# Mutations at the Interface of a Minibinder Against a Stage 0 Sporulation Protein A Homolog

The target is the Stage 0 sporulation protein A homolog from *Hungatella hathewayi*; the chain shown may be only one domain of it. The binder is an 88-residue minibinder.

Target sequence: MKIGICDDEPHVCKQMQAEVNHYYHSLDILPVTFSHAEQLIEALRKDPDNFLCIFMDIELEGLDGITASRLIQGMNLNIPIILLTSHSEFAPEGYEISAFRFLTKPLDRKKMVEALKAVETMQIRNRKIAICQDGQEIYVSYQDICYIKSENVYLRIRSTRQSYLVRGTLQKYLEQMPSLLFCRVHRSYAVNLSHVQSFDGTDVIMENALLFLVSLYSCGEIPYSFLNAR

Starting binder sequence: MRIAGVPFDIPITDGSGEPAHVVVEFELDDDGWIEAVRARLVSREEAERVERELAASGDSVFRTPESRERSFKIGRQLAWFLVRKREQ

The two are predicted to dock like this:
Amino acid sequence: MKIGICDDEPHVCKQMQAEVNHYYHSLDILPVTFSHAEQLIEALRKDPDNFLCIFMDIELEGLDGITASRLIQGMNLNIPIILLTSHSEFAPEGYEISAFRFLTKPLDRKKMVEALKAVETMQIRNRKIAICQDGQEIYVSYQDICYIKSENVYLRIRSTRQSYLVRGTLQKYLEQMPSLLFCRVHRSYAVNLSHVQSFDGTDVIMENALLFLVSLYSCGEIPYSFLNAR
Amino acid sequence: MRIAGVPFDIPITDGSGEPAHVVVEFELDDDGWIEAVRARLVSREEAERVERELAASGDSVFRTPESRERSFKIGRQLAWFLVRKREQ
């Protein structure tokens, strides 16, 4: 998964790339820089489904960031665009751009982190999967899914509220689910790693049971007798 | 069942100083799949101790390179989520 950074100032690109790498640290999130908006648009044409978001400087030589953003939105890729401006008085409402956010330069770590968290919420956590059960289509957000269990030709999807039984394979469902959240920890299970829990204010200790069981009980309390049993 | 401890260093979101040190302990089955995982914040000294123990044990705890790669990927993501949740 890539984060596009389009700015014609190399030191800004390097700074933003460093901030993204600091925040995600060795996760499969790659900051990719572009000095010209045309290069970014070409990269989107070649790999349209692999961008988490785009940071776009408004003040670009050649194809400017406003025009570029409008072109990208016309591609219907559902990629959030975060516009960067040097002018705190910039008023975007007259440009008919559905930018996800506007950030004023100079950028700092707080501004970058807040933007990345908002993108994660929109594009990863709150995105929904359609589940067909008994002829009905039910929509479940990824953040509400605790685990997925393979049961022969069926797949059990456990949410915070209930279980769903669907036809399909664990691999097919995982291919469409965000890899930031879901990992296959067992041949028969994948778990949502965001459902880890803390038991200690100074040390964060998860229960010493199967990760699957901890994720299962993150939808409710884990019984104390279970936590103390081996 | 096998227990493997792997240390991870996760940078603090609002800092440029000392990272958070997380040790992820895995209980693995005979085929190298994860039966259980435990993640905890530790001191730098404990993370270094766990790293030395891991280096001394080699890859035998994980059974295969694929199991090792899977466990490290999961451990890194888990450690990242742990630190980010604690920062909230």

The target site combines a helical face (H22, Y23, Y24, R109, V113, K117, E120), a strand running from F182 to H186, a short helical stretch at L193 and S194, and loops that include H25 to L27, S179 to L181, and R187. It is greasy and aromatic in places, with exposed backbone and several positive charges. The starting binder meets it with two elements. In its helix 2, W80 and R84 sit over the target's Y23, while I74, Q77 and F81 face the strand and the L180 and L193 region. In its loops, P11 and T13 reach the helical face, D29 and D31 form salt bridges with R187, and W33 lies against V185, H186 and R187.

All structures and all effects on binding described here were computed by a structure prediction model; none was measured in a laboratory. Each round altered the incumbent, the best design up to that point, which at first was the starting binder.

**Round 1.** The mutations were R38N/R70E/W80E. In the incumbent, R38 on strand 3 packed against the target's I205, and R70 on helix 2 only grazed R184. W80, also on helix 2, packed on Y23, Y24 and L27, and its side chain hydrogen-bonded to the backbone of Y23. The triple mutant ranked far lower in the prediction, and the incumbent stayed. The model gave no trustworthy placement, so no new contacts can be read. Putting a charge where an aromatic ring had covered Y23, Y24 and L27 may have contributed, but the three mutations were not separated.

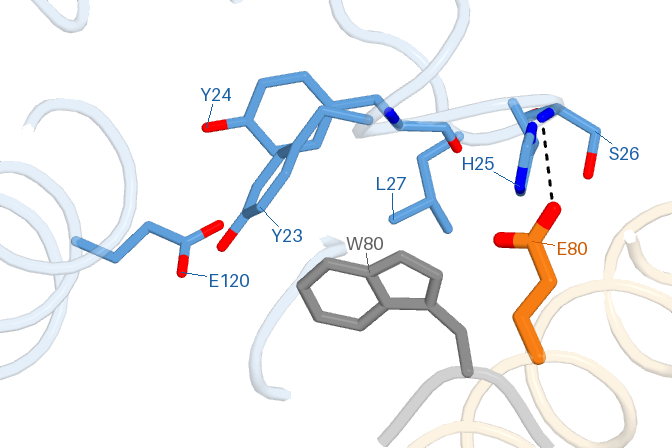
W80E on the binder, drawn with target residues Y23, Y24, H25, S26, L27 and E120; the old side chain is gray, the new one orange and the target's residues blue. The close-ups each come from a single predicted structure, whose polar contacts are dashed; some don't hold up in repeat predictions, and the text doesn't count them.

**Round 2.** The mutation was I10F, on strand 1, where I10 made only marginal contact with the target's H25. The change is computed to be unfavorable, and the incumbent was kept. F10 did pack on H25, and R84 gained a hydrogen bond to Y23 and a salt bridge with E120. Against that, G15 lost its backbone hydrogen bond to R109, K73 its salt bridge with D28, and F81 its packing on L180. The bulkier ring may have cost more at neighboring positions than it returned.

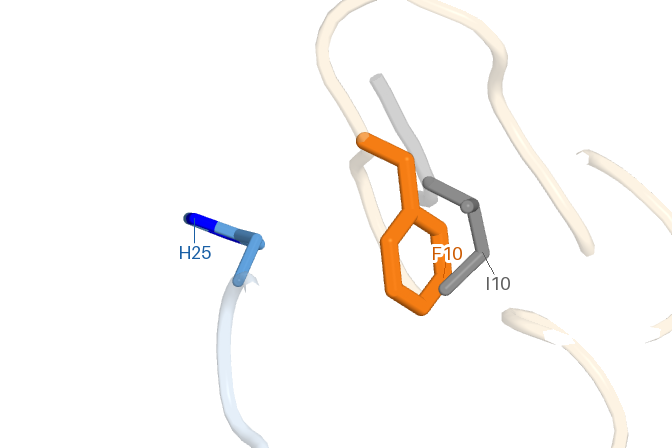
I10F on the binder, drawn with target residue H25.

**Round 3.** The mutation was R76L, on helix 2, where R76 packed against the target's S26. Predicted affinity was essentially unchanged, and the incumbent was retained. L76 packed on both S26 and L27, but the pose shifted, and the backbone hydrogen bonds from I12 to H22 and from G15 to R109 disappeared. The added nonpolar contact with L27 was probably offset by those losses.

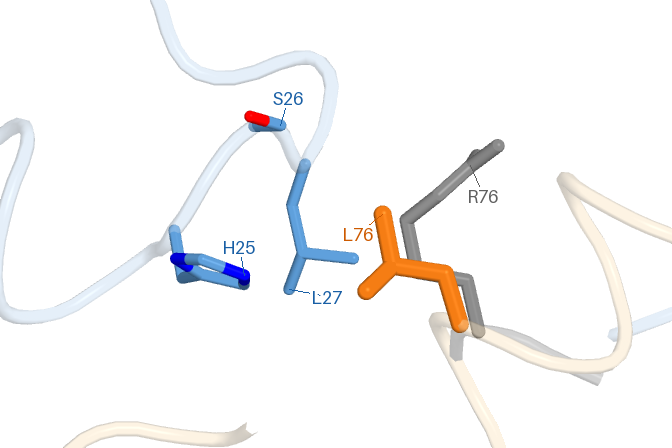
R76L on the binder, drawn with target residues H25, S26 and L27.

**Round 4.** The mutation was Q77D, on helix 2. Q77 packed on the target's L27 and L193, and its side chain hydrogen-bonded to the backbone of S179 and L180. This single change fell far behind in the prediction, leaving the incumbent in place. The modelled pose was too uncertain to show what D77 touched. Aspartate is shorter and negatively charged, so it probably could not replace both the packing and the hydrogen bonds of glutamine.

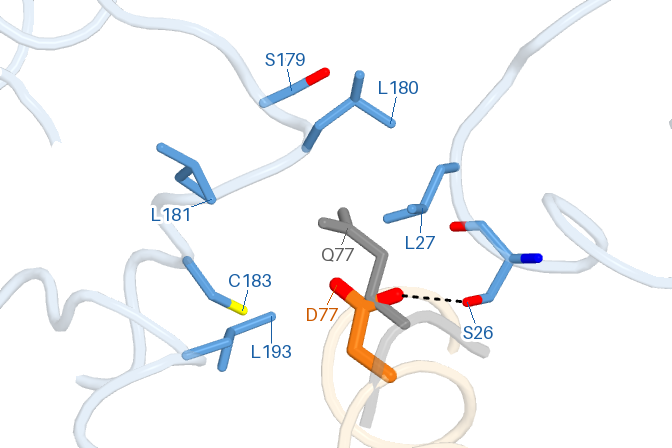
Q77D on the binder, drawn with target residues S26, L27, S179, L180, L181, C183 and L193.

**Round 5.** The mutation was W80H, which tested the helix 2 tryptophan alone. W80 still packed on the target's Y23, Y24 and L27 and hydrogen-bonded to the backbone of Y23. The variant came out behind in the prediction and was not adopted. H80 touched the same three residues and gained a hydrogen bond to E120, but lost the one to the Y23 backbone. The pose also shifted, with R76 moving from S26 to H25 and L27. Histidine's smaller ring likely covers less of this aromatic patch.

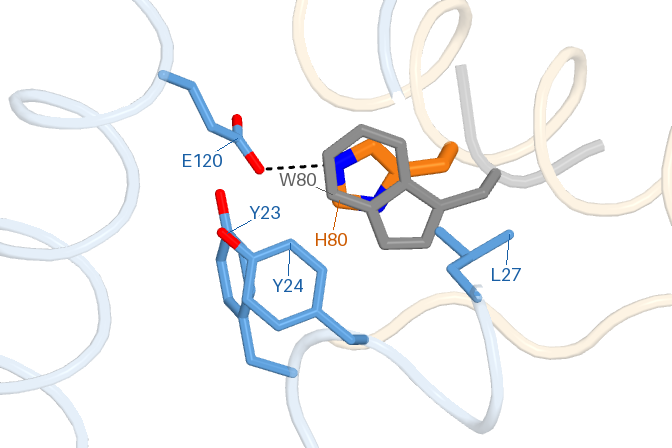
W80H on the binder, drawn with target residues Y23, Y24, L27 and E120.

**Round 6.** The mutations were K73Q/Q77L/R84Q, all on helix 2. K73 formed a salt bridge with the target's D28; Q77 packed on L27 and L193 and bonded to the backbone of S179 and L180; R84 packed on Y23 and hydrogen-bonded to its backbone. The combination is expected to hurt binding badly, and the incumbent stood. No reliable pose emerged. The set removed a positive charge opposite D28 and a polar side chain facing exposed backbone, either of which could matter, but the effects cannot be divided.

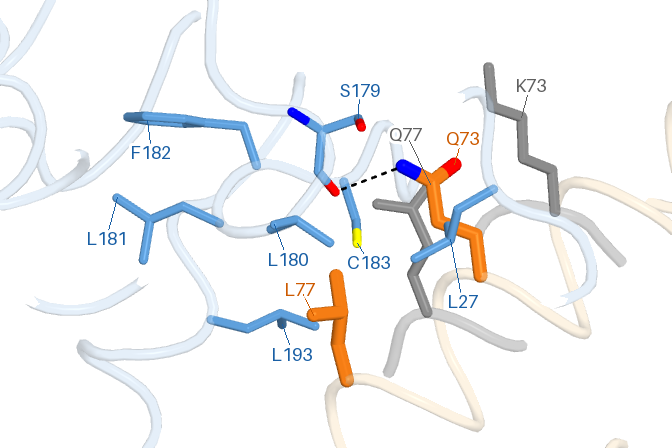
Q77L and K73Q on the binder, drawn with target residues L27, S179, L180, L181, F182, C183 and L193.

**Round 7.** The mutation was G15Q, in a loop where the backbone of G15 hydrogen-bonded to the target's R109. The prediction barely distinguished the two designs, so the incumbent carried on. Q15 kept the same backbone bond, and W33 picked up packing on R184. Since the bond comes from the backbone, changing the side chain would not necessarily disturb it.

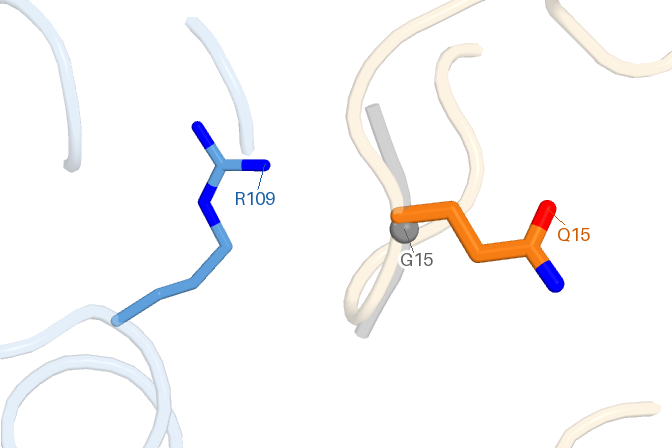
G15Q on the binder, drawn with target residue R109.

**Round 8.** The mutation was I12A, in the loop near the target's H22. I12 met H22 through a backbone hydrogen bond, with no side-chain contact of note. The variant ranked higher in the prediction and became the incumbent, carrying A12 forward. A12 kept the backbone bond to H22, while G15 lost its own to R109. The contacts do not explain the gain; they show only that the larger side chain was not needed for the H22 bond.

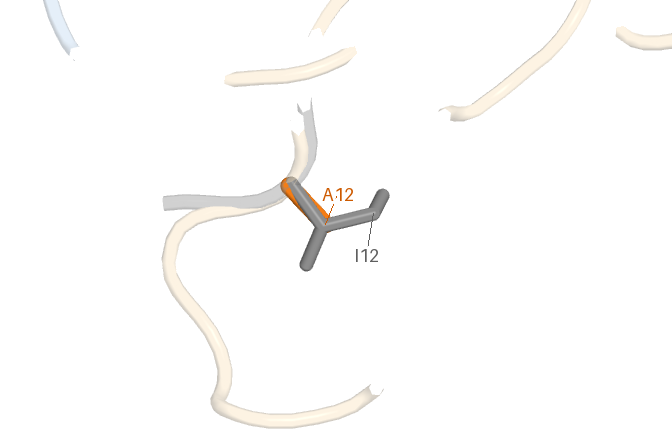
I12A on the binder, with no target residue close enough to be drawn.

**Round 9.** The mutations were I34V/V37A/L82Q, on the A12 background. I34, in a loop, lay at the edge of contact with the target's V185. V37, on strand 3, packed on M206 and shared a backbone-to-backbone hydrogen bond with it. L82, on helix 2, had no steady contact. Predicted affinity neither rose nor fell appreciably, and the incumbent remained. V34 still only brushed V185, A37 lost its hold on M206, and R76 its packing on S26, while the side chain of Q82 hydrogen-bonded to the backbone of T202. The new polar contact may have balanced the lost ones.

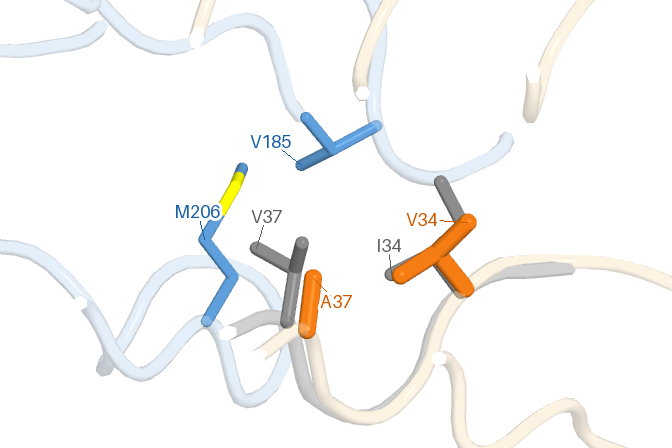
V37A and I34V on the binder, drawn with target residues V185 and M206.

**Round 10.** The mutations were I34S/A36S/F81W. I34 barely reached the target's V185, A36 on strand 3 packed on E207, and F81 on helix 2 packed on L180, L181, L193 and S194. The triple mutant came out far ahead in the prediction, so S34, S36 and W81 joined A12 in the incumbent. The side chain of S34 now hydrogen-bonded to the backbone of V185. W81 packed on L193 and V196 and hydrogen-bonded to the backbone of L193. Q77 gained packing on C183, S36 had no steady contact, and W33 and I74 lost packing on V185 and C183 respectively. The two new hydrogen bonds are a plausible source of the gain, though the mutations were never tested apart.

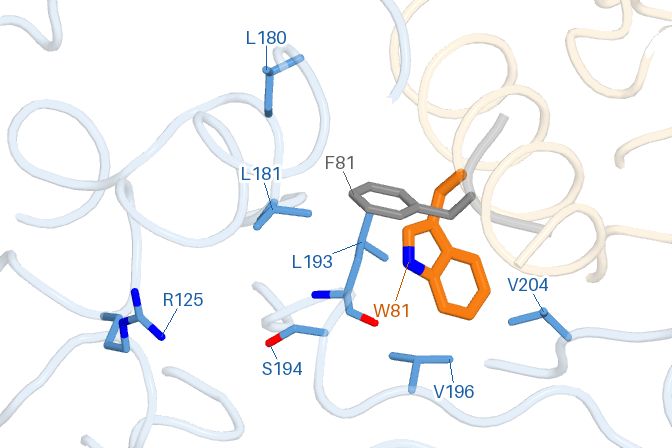
F81W on the binder, drawn with target residues R125, L180, L181, L193, S194, V196 and V204.

**Round 11.** The mutation was I74Y, on helix 2, where I74 packed on the target's V185. It is computed to be strongly unfavorable, and the incumbent held. Y74 packed on C183 and R184 instead, and V37 moved onto V185. Q77 lost its hydrogen bond to the L180 backbone, and L78 its packing on L193. The larger side chain probably crowded its helix neighbors.

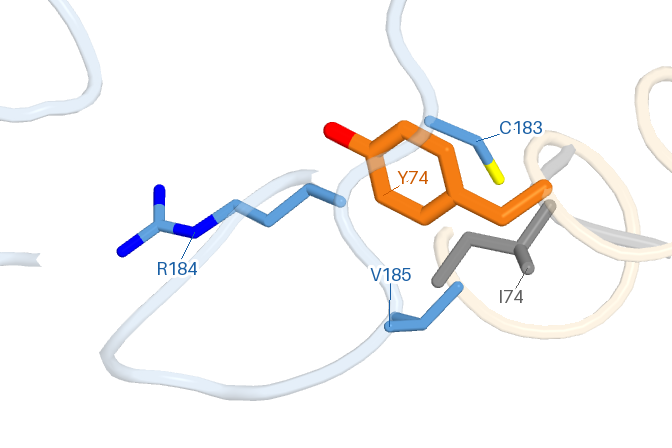
I74Y on the binder, drawn with target residues C183, R184 and V185.

**Round 12.** The mutation was R84F, on helix 2. R84 packed on the target's Y23 and hydrogen-bonded to its backbone. The phenylalanine variant ranked lower in the prediction, and R84 was kept. F84 still packed on Y23, but the hydrogen bond was gone, which a nonpolar side chain cannot supply. The pose shifted, with I74 gaining packing on C183 and K85 a salt bridge with E120.

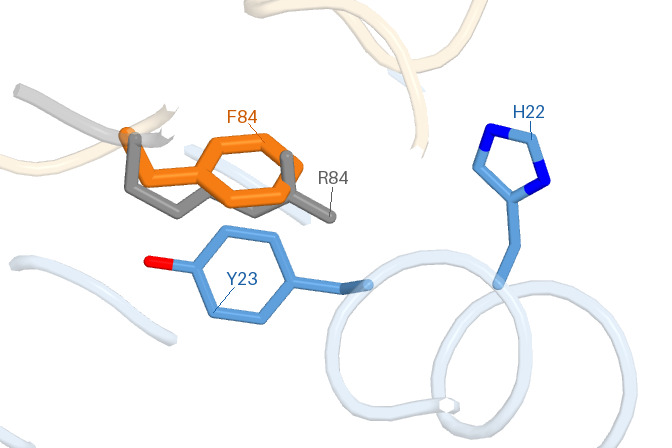
R84F on the binder, drawn with target residues H22 and Y23.

**Round 13.** The mutations were R38E/A39P/L82D. None of the three original residues, two on strand 3 and one on helix 2, had a steady target contact in the incumbent. Predicted affinity nevertheless fell sharply, and the incumbent was unchanged. The pose could not be trusted. Proline lacks the backbone hydrogen that strands often use for pairing, so A39P may have disturbed the binder itself, but its share is unknown.

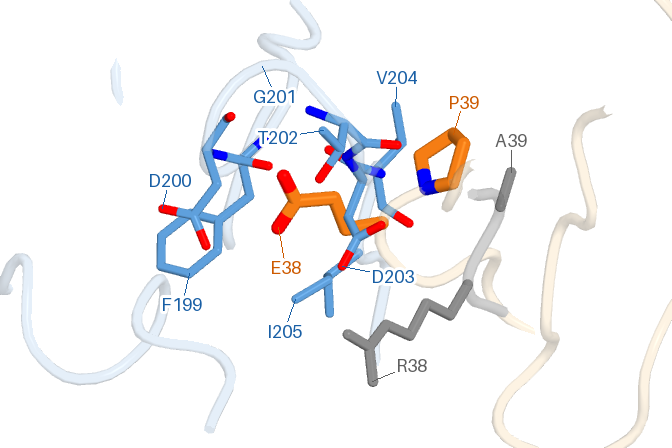
A39P and R38E on the binder, with the variant laid onto the earlier design's pose and target residues F199, D200, G201, T202, D203, V204 and I205 drawn.

**Round 14.** The mutation was L41N, on strand 3, at a residue with no steady target contact. This one change is expected to hurt severely, and the incumbent survived. The model again settled on no dependable pose. Interface contacts offer no explanation; replacing a nonpolar residue with a polar one may have weakened the binder's own fold.

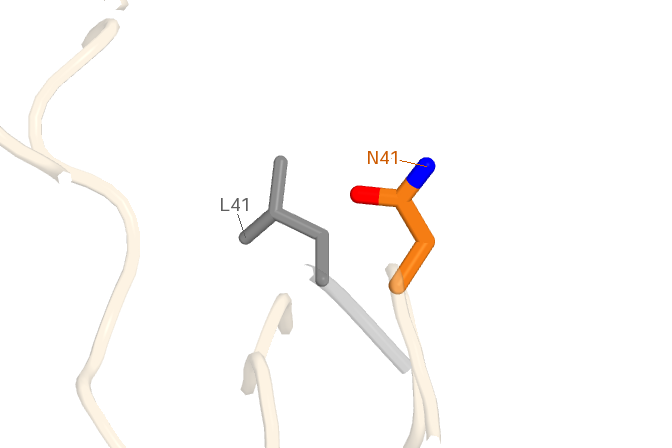
L41N on the binder, with the variant laid onto the earlier design's pose and no target residue close enough to be drawn.

**Round 15.** The mutations were W33M/I74A/W81F. W33 packed on the target's R184, H186 and R187; I74 packed on V185; W81 packed on L193 and V196 and bonded to the L193 backbone. The combination ranked far lower in the prediction and was set aside. M33 kept only R187, A74 merely grazed C183 and R184, and F81 packed on L181 and L193 without the hydrogen bond. T13 gained a backbone bond to H22 and V37 packed on V185, but R70 came close to the like-charged R184. All three mutations removed side-chain bulk, a likely shared cause.

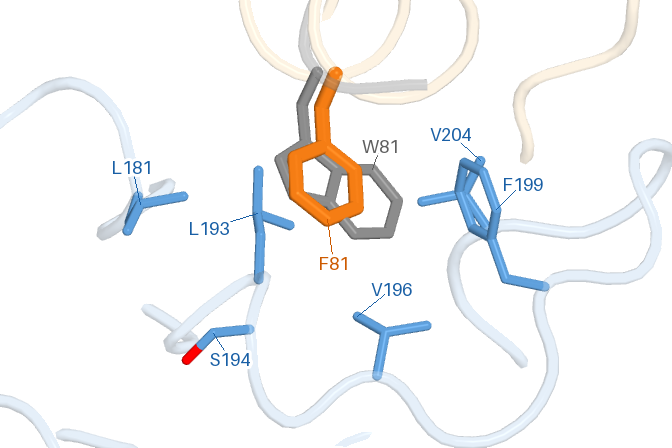
W81F on the binder, drawn with target residues L181, L193, S194, V196, F199 and V204.

**Round 16.** The mutation was R84M, returning to the arginine that packed on the target's Y23 and bonded to its backbone. Methionine came out behind in the prediction, and the incumbent kept its arginine. M84 still packed on Y23 but made no hydrogen bond. I74 gained packing on C183, while L78 lost L193. As with phenylalanine, the missing polar interaction is the likely cost.

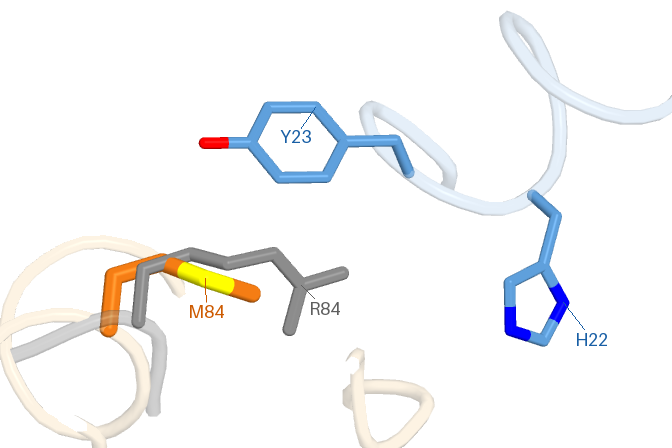
R84M on the binder, drawn with target residues H22 and Y23.

**Round 17.** The mutations were E35I/W81V/K85R. E35, on strand 3, brushed the target's H186; W81 packed on L193 and V196 and bonded to the L193 backbone; K85 lay at the margin of V196 and S198. Predicted affinity dropped steeply, and the incumbent went on unaltered. No pose was firm enough to interpret. Valine can neither hydrogen-bond through its side chain nor match tryptophan's size, so W81V is a plausible contributor, though not an isolated one.

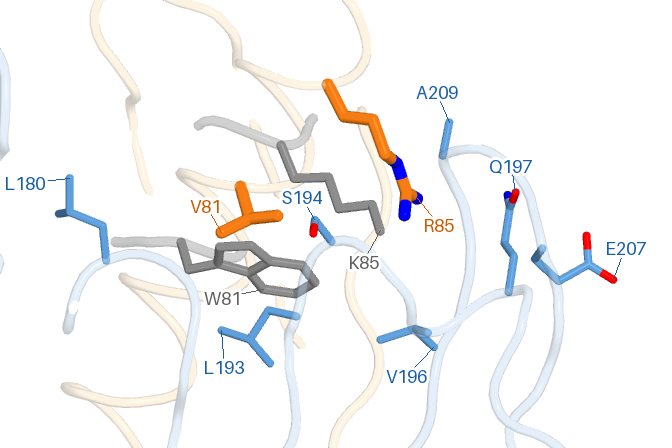
W81V and K85R on the binder, drawn with target residues L180, L193, S194, V196, Q197, E207 and A209.

**Round 18.** The mutations were W33Y/E35D/A39S. W33 packed on the target's R184, H186 and R187, E35 only skimmed H186, and A39 touched nothing steadily. The trio is computed to be highly unfavorable, and the incumbent was not replaced. Y33 kept H186 and R187 but not R184, and neither D35 nor S39 made steady contact. The pose shifted: W81 reached R125 and L180, while S34 lost its bond to the V185 backbone and Q77 lost L180 and C183. Tyrosine's smaller aromatic surface may have played a part, but the mutations came together.

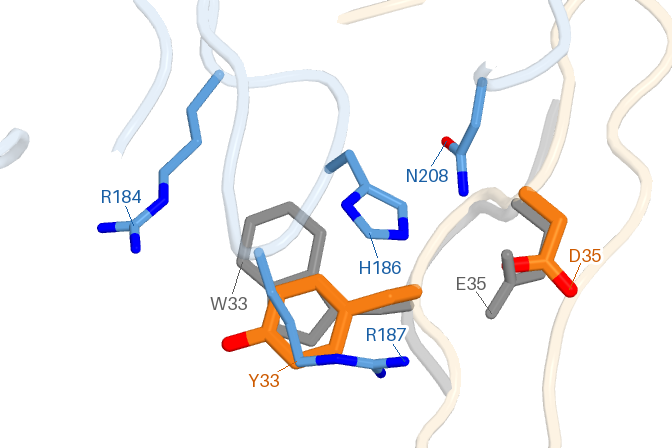
W33Y and E35D on the binder, drawn with target residues R184, H186, R187 and N208.

The best design overall was therefore the incumbent from round 10, which carries I12A/I34S/A36S/F81W and ranked far above the starting binder in the prediction.

Final binder sequence: MRIAGVPFDIPATDGSGEPAHVVVEFELDDDGWSESVRARLVSREEAERVERELAASGDSVFRTPESRERSFKIGRQLAWWLVRKREQ

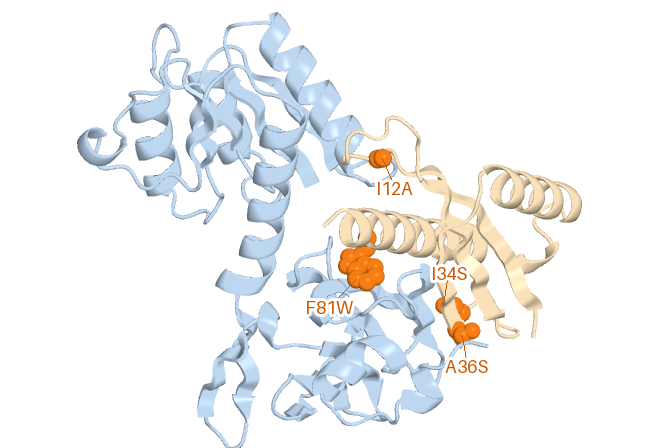
The whole final complex, with the target pale blue, the binder pale orange and the side chains that differ from the start shown as orange spheres.

What this target wants, as far as the predictions go, is a helix that combines broad nonpolar surface with side chains able to hydrogen-bond to exposed backbone. At position 80 they favor tryptophan over the target's Y23, Y24 and L27; histidine alone ranked lower. At 84 they favor arginine, which both packs on Y23 and bonds to its backbone; phenylalanine and methionine kept only the packing. At 77 they favor glutamine, with aspartate clearly disfavored. At 74 isoleucine is preferred to the larger tyrosine, and alanine did poorly in a combination. Tryptophan at 81 and serine at 34 arrived together in the largest gain, so their separate worth remains open.

In the loops, D29 and D31 suit the positive charge of R187, though neither was varied. W33 covers the same region, and its replacements failed only in company with other mutations. A small residue suffices at 12, while 15 and 76 tolerated the changes tried. The predictions advise against extra bulk at 10 or 74, negative charge at 77, and a polar residue at 41, which matters even though it does not touch the target.